The target is a DUF6057 family protein from Leyella stercorea.

Target sequence: MRRYDVSDRNISMLATYALAKKGELAEHMFDYPVVGVDAMLPNGKDIKFELYPEYQLYVYLGGRYKQTMNARQYINFQRRINRVNKPMADYVLCAHLFDRNLDAFVADLKKYYEVNDSVTLPRHYREALTLYMHTHTAPAIIYKDNVGATDYEDYQVLERKFDNERDRKNALRRMYGNTYWYYYDYQR

Starting minibinder sequence: HRPLTPSDRRKLRRLLKATRELHRAQREFIDYIIEKGLGVPPSIVDKLKEKQREMRKAYREWEAR

Predicted structure:
Amino acid sequence: MRRYDVSDRNISMLATYALAKKGELAEHMFDYPVVGVDAMLPNGKDIKFELYPEYQLYVYLGGRYKQTMNARQYINFQRRINRVNKPMADYVLCAHLFDRNLDAFVADLKKYYEVNDSVTLPRHYREALTLYMHTHTAPAIIYKDNVGATDYEDYQVLERKFDNERDRKNALRRMYGNTYWYYYDYQR
Amino acid sequence: HRPLTPSDRRKLRRLLKATRELHRAQREFIDYIIEKGLGVPPSIVDKLKEKQREMRKAYREWEAR
């Protein structure tokens, strides 16, 4: 996703909504430069949807909005009360990925998505699963993505060519800036 | 609540106009992404930013009345 003004979180919130309606939230949410979970939904303060039907945003996500919740509070609330329809599922999953909580991501992914060899998951979810399986000795889920595994090996090979973290971050941004791996490792 | 003065009514009309224009710009932005994907033309993004600034200004003037 292209961000024209990182400080203008309202534009990022609108883009998030549009990507969700297109069914592409998990394809683009972590494209560099990443804005963050706080810009996914209104916060009752300086991040406002400002479309006439702000109420309709929350109906689309399968719930009711409370004016005092920020994005993280609302997502966690809807997850906790199990009020998660299809578009809300991607908000929940992306929030876990923003937190780099791969265990929570996998646990909820299994609830909302069919995970088998005949289904191609969204790009950032495939990237997160590749990383999850690489960092876990007994993973709760196995997802076969040979192309992704090869790309991840190439990512790691490039990483090892640089001793200095600043140089490594800059070199990786060109080819891997739009991957969840780059977010996970370098956008802290 | 005291009655609206003519000045208050002018501020309210400006706020309503700015709100409608912002909604139109937001819809254009959202519709572009839904139909064409990312890579929104700068003219659409700049219009959205302009209308946001105009609406925020009109809102501050209304609140300050």

Every structure and binding outcome described here comes from prediction, not from measurement.

## Mutant 1: R27W

A change is made in the binder's first helix: R27W. The original arginine only grazes target L51. The predicted outcome for binding is essentially no change, so the starting design remains the reference, the best design so far. The tryptophan rests against target Y17, but this added aromatic contact seems to bring little net benefit.

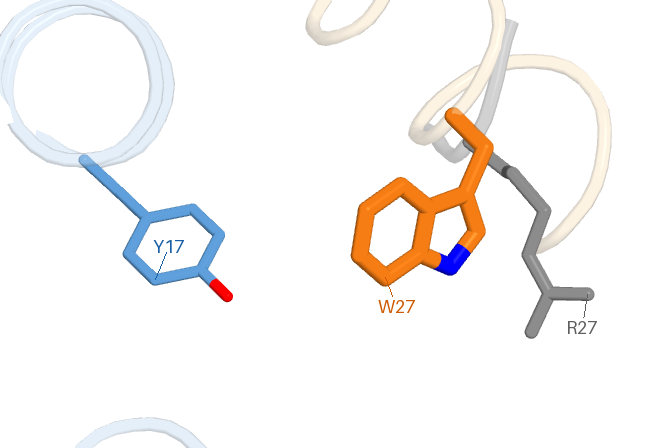
R27W beside target Y17, with the old side chain in gray, the new one in orange and the target residue in blue. Each close-up shows one of several predicted models, with close polar atoms joined by dashes; the discussion ignores those that don't recur across predictions.

## Mutant 2: Q52A

Q52A trims a glutamine in the binder's second helix that brushes target N10 and I11. As a variant of the reference, it is predicted to be about equally effective, and it is not kept. The alanine makes no lasting contact with the target, which suggests that the glutamine contributes little in this design.

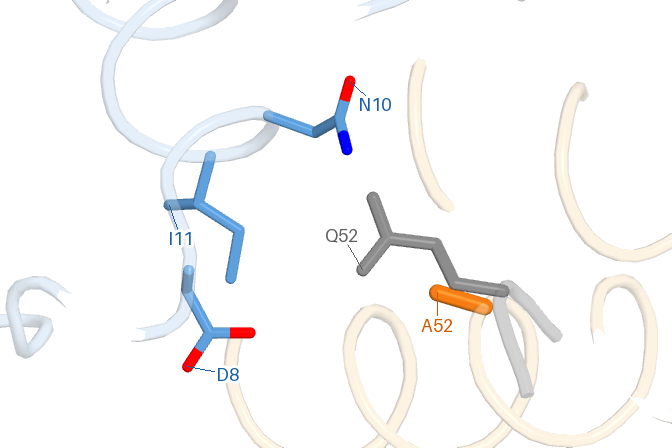
Q52A with target D8, N10 and I11.

## Mutant 3: M55T

Binder M55, in the second helix, has no consistent contact with the target. With M55T applied, binding is predicted to be enhanced, and this mutant becomes the reference. The threonine has no consistent contact either, but neighboring binder R56 gains a hydrogen bond to target S7. The benefit may be indirect, and the contacts alone do not establish its cause.

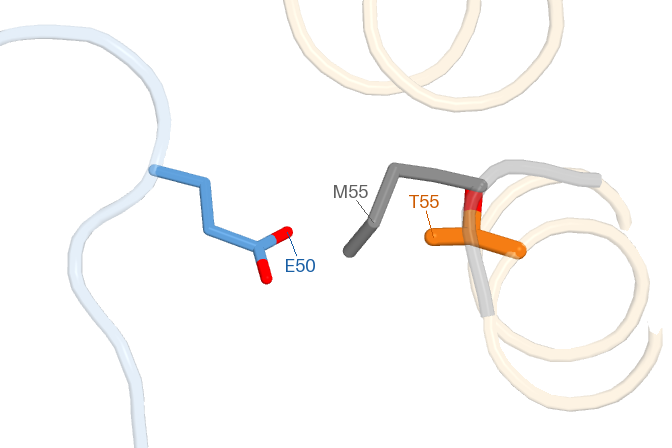
M55T with target E50.

## Mutant 4: I34E

The substitution I34E is made in the binder's first helix. The isoleucine lies against target A18 and K21, while its backbone forms a hydrogen bond to target K22. The predicted outcome is a steep decline in binding, and the reference stands. The mutant cannot be placed reliably on the target, so its contacts are unknown. A charged group is probably a poor cover for the methyl of A18, even with lysines nearby.

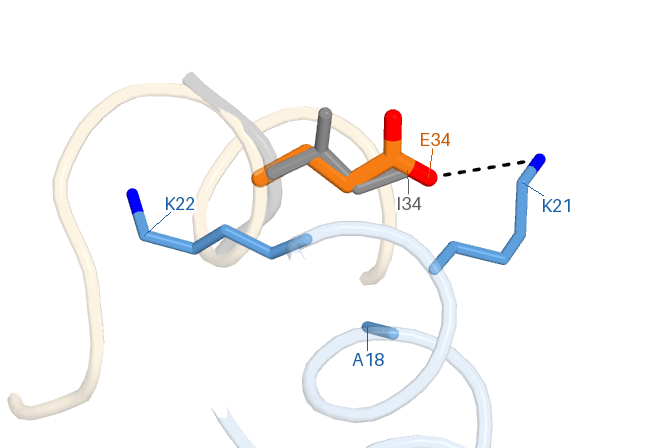
I34E with target A18, K21 and K22.

## Mutant 5: L38F

L38F enlarges a binder loop residue that sits against target L19 and H28. This variant is predicted to be a weaker binder than the reference and is set aside. The phenylalanine keeps both partners and reaches target D31, while binder Q52 picks up target S7. More contact need not mean a better fit: the rigid ring may suit this surface less well than leucine does.

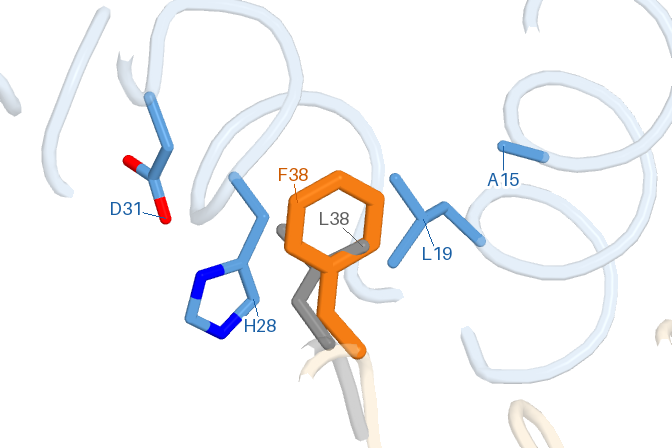
L38F with target A15, L19, H28 and D31.

## Mutant 6: Q26Y

Binder Q26, in the first helix, touches target L14 and E50 and hydrogen-bonds to the backbone of target L51. With Q26Y applied, binding is expected to be reduced, so glutamine stays.

The tyrosine meets target L14 and F49 and bonds to the backbone of E50 instead. Binder I34 loses target A18, and binder R56 loses its bond to target S7. The bulky ring probably cannot reproduce the amide's geometry and disturbs the fit elsewhere.

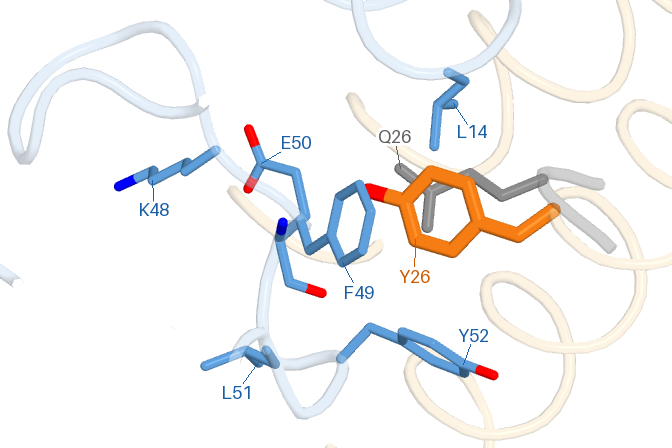
Q26Y with target L14 and the stretch from K48 to Y52.

## Mutant 7: I33L

Another change is made in the binder's first helix: I33L. The isoleucine nestles among target A15, A18 and L19. The computed outcome is a large decline in binding, and the substitution is dropped. No dependable model of the complex emerges. Because leucine has the same size and similar hydrophobicity, shape is the likely issue: isoleucine branches closer to the backbone, which may match this alanine-lined patch.

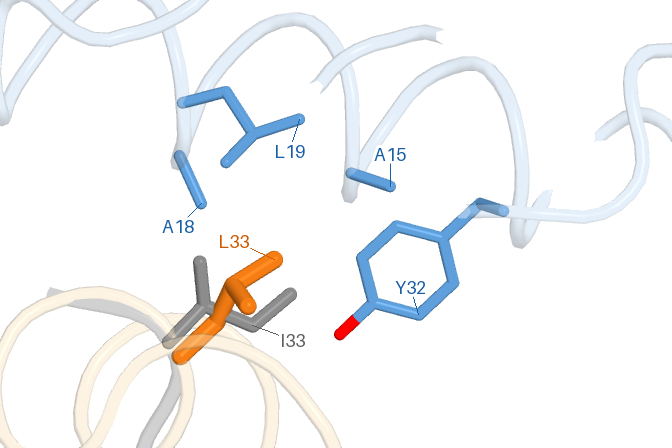
I33L with target A15, A18, L19 and Y32.

## Mutant 8: F29L

F29L replaces a ring on the binder's first helix that spans target I11, L14 and A15. Relative to the reference, the mutant is a weaker binder in the prediction, and F29 is retained. The leucine reaches only L14. The backbone of binder I33 gains a hydrogen bond to target K22, while binder R56 loses its bond to target S7. The broad ring appears to cover this hydrophobic face more fully.

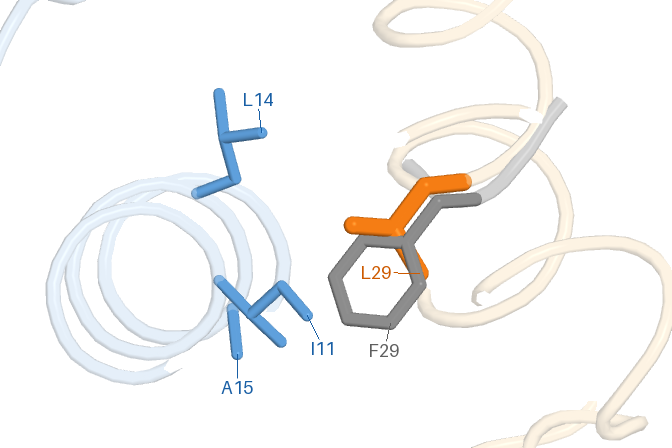
F29L with target I11, L14 and A15.

## Mutant 9: L38Q

In the binder's loop, L38 leans on target L19 and H28. With L38Q applied, predicted binding is reduced, and the reference is unchanged.

The glutamine merely skims target H28, D31 and Y32. Binder I33 gains contact with target Y32 and a backbone bond to target K22, while binder I34 loses target K21 and K22. Together with L38F, this suggests that the site prefers a nonpolar side chain of leucine's size and shape.

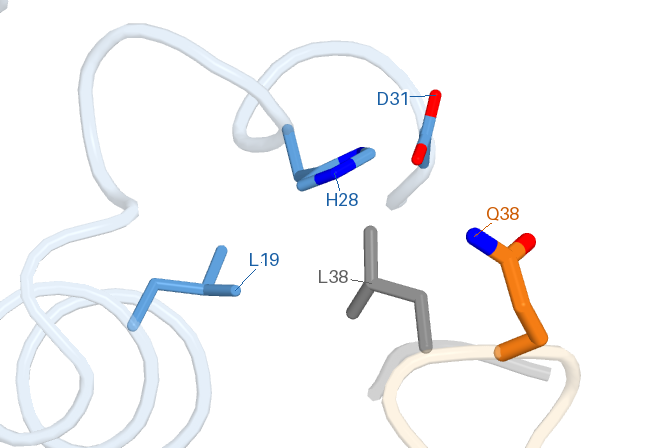
L38Q with target L19, H28 and D31.

## Mutant 10: L48S

The binder's second helix receives L48S, at a leucine that contacts target I11 and L14. The predicted outcome for binding is a decline, so the mutant is not kept.

The serine hardly reaches either residue. Binder Q52 gains contact and a hydrogen bond with target N10, the backbone of binder I33 bonds to target K22, and binder I34 loses target K21. The polar gains apparently do not make up for the lost hydrophobic contact.

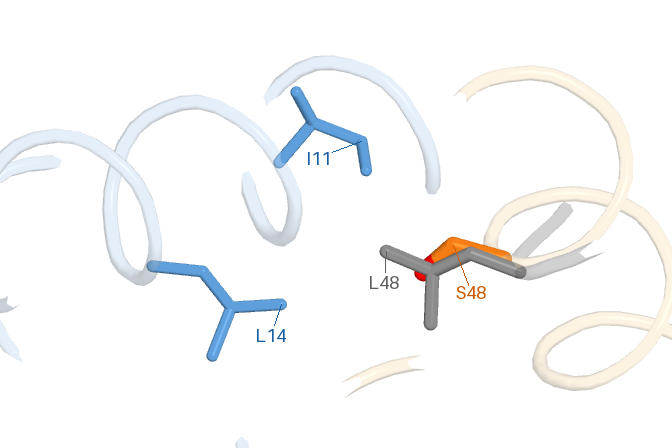
L48S with target I11 and L14.

## Mutant 11: K36E

K36E reverses a charge near the end of the binder's first helix, where the lysine has only marginal contact with target K22. As a variant of the reference, it is predicted to bind more weakly and is discarded.

The glutamate stays just as marginal and forms no salt bridge. The backbone bond to target K22 passes from binder I34 to I33, and I34 loses target K21. These shifts do not clearly explain the decline.

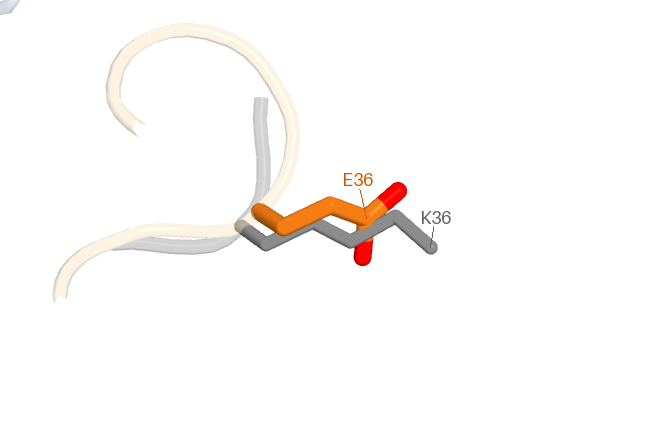
K36E, with no target residue close enough to be drawn.

## Mutant 12: I33E

Binder I33 covers the nonpolar patch of target A15, A18 and L19. With I33E applied, modelled binding is reduced, and isoleucine stays. The binder adopts a different pose, in which the glutamate has no stable target contact. Burying a charge on this patch is probably costly. Since I33L also fares poorly, both shape and nonpolar character seem to matter here.

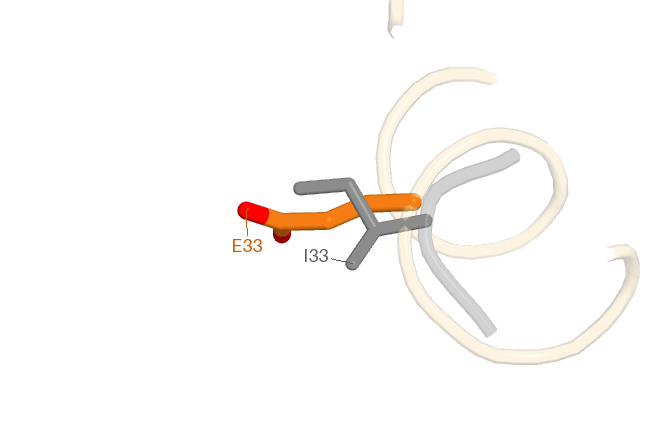
I33E, with the old binder laid onto the new pose and no target residue close enough to be drawn.

## Mutant 13: L22N

A change is made in the binder's first helix: L22N. The leucine makes only glancing contact with target E50. The predicted outcome for binding is an improvement, and L22N joins M55T in the reference.

The asparagine hydrogen-bonds to E50, and the backbone of binder I33 bonds to target K22. The latter bond also appears in mutants that fare worse, so the likelier explanation is that the E50 carboxylate now faces a hydrogen-bond donor instead of a hydrocarbon.

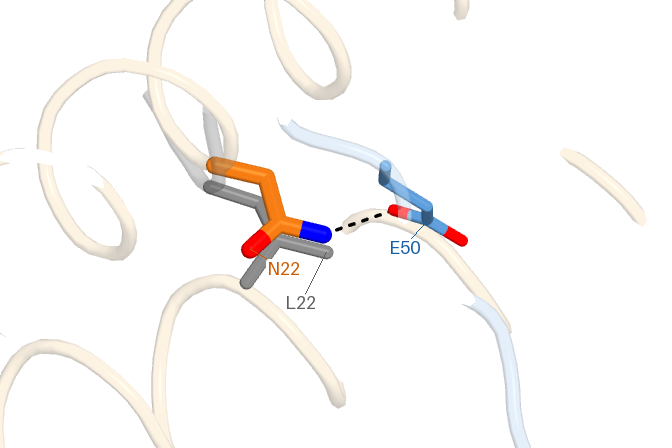
L22N with target E50.

## Mutant 14: R56A

R56A shortens an arginine in the binder's second helix that touches target V6 and hydrogen-bonds to target S7. This variant is predicted to bind about as well as the reference, which keeps R56. The alanine loses both contacts, and binder L38 loses one with target D31. The S7 bond thus seems dispensable, which casts doubt on it as the explanation for M55T.

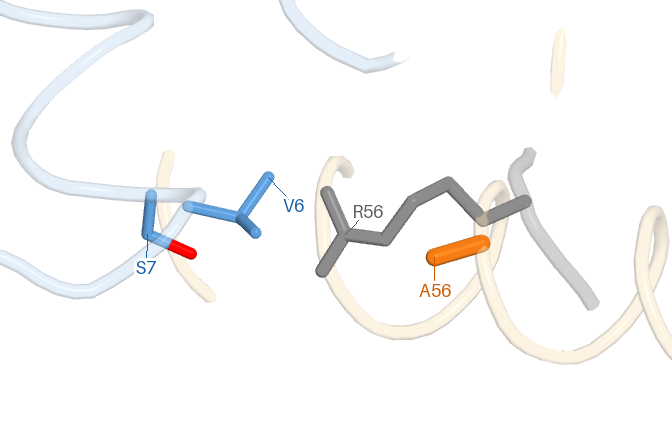
R56A with target V6 and S7.

## Mutant 15: Q26L

In the current reference, binder Q26 lies against target L14 and E50 and hydrogen-bonds to the target backbone at E50 and L51. With Q26L applied, binding is predicted to be greatly reduced, and the substitution is rejected.

The leucine still touches L14 and E50, but its side chain cannot form hydrogen bonds. Binder I30, L38 and L48 lose target Y17, L19 and L14, respectively. New bonds link binder H23 to the target's L51 backbone and the binder's G37 backbone to target Y32. As Q26Y also suggests, the glutamine's amide probably helps hold the whole binder in register.

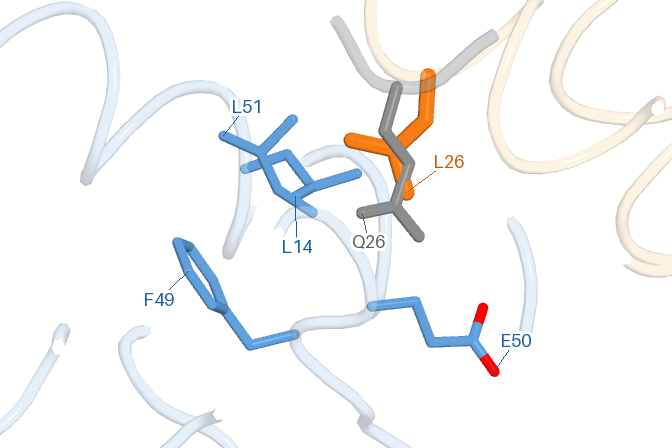
Q26L with target L14, F49, E50 and L51.

## Mutant 16: L48V

The substitution L48V is made in the binder's second helix, where leucine rests on target I11 and L14. The computed outcome for binding is an improvement, and this mutant becomes the reference.

The valine keeps only I11, which binder V45 now touches too. Binder Q52 gains contact with target N10 and a hydrogen bond to target E50, while binder L38 loses target D31 and binder R56 loses target V6 and S7. A shorter side chain may let the helix settle differently, and valine, unlike serine, preserves hydrophobic contact with I11.

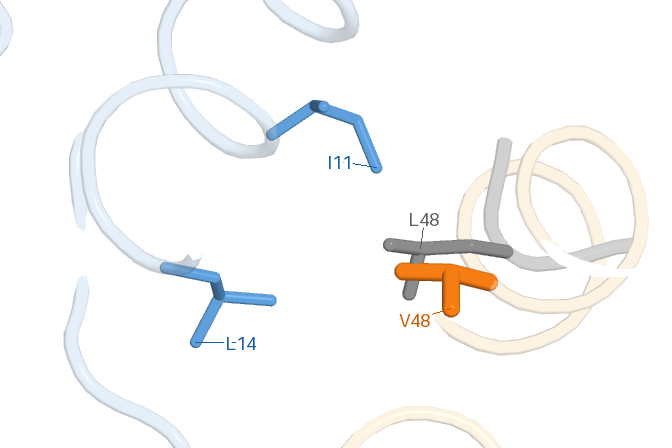
L48V with target I11 and L14.

## What the target wants from a binder

The best design overall carries L22N, L48V and M55T. It is predicted to bind far better than the starting design, and its interface is modelled with confidence.

Final sequence: HRPLTPSDRRKLRRLLKATRENHRAQREFIDYIIEKGLGVPPSIVDKVKEKQRETRKAYREWEAR

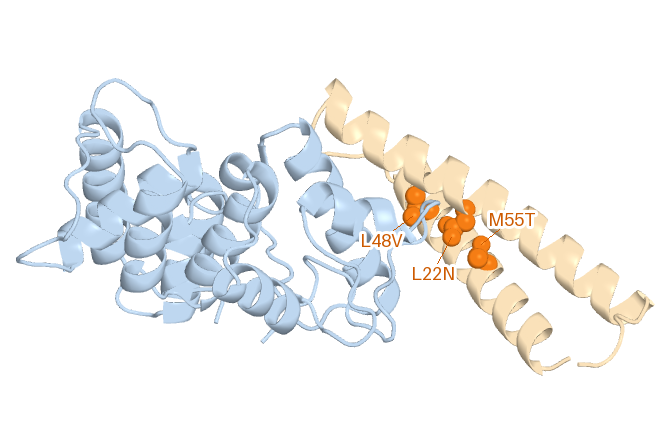
The whole final complex, with the target in pale blue, the binder in pale orange and the side chains that differ from the start as orange spheres.

The predictions favor closely fitted hydrophobic side chains along the target's helical face of I11, L14, A15, A18 and L19. On the binder, that means a broad aromatic ring at 29, isoleucines at 33 and 34, leucine at 38 and a compact valine at 48. Binder I30, never substituted, adds contact with target Y17 and A18.

At the target loop around E50 and L51, they favor hydrogen-bonding amides: glutamine at binder position 26 and asparagine at 22. Threonine is preferred to methionine at 55, for reasons the contacts leave open. In the final model, binder Q52 also bonds to target E50, and binder K49 and R56 form salt bridges with target D8 and E50, respectively. Their value is uncertain, since K49 is untested and alanine at 52 or 56 makes little difference in earlier references.

The predictions argue against polar or charged replacements at binder positions 33, 34, 38 and 48, against glutamate at 36, and against trading the amide at 26 for leucine or tyrosine. They also disfavor I33L, F29L and L38F, so even a hydrophobic side chain seems to need the size and branching that fit its own patch of the target.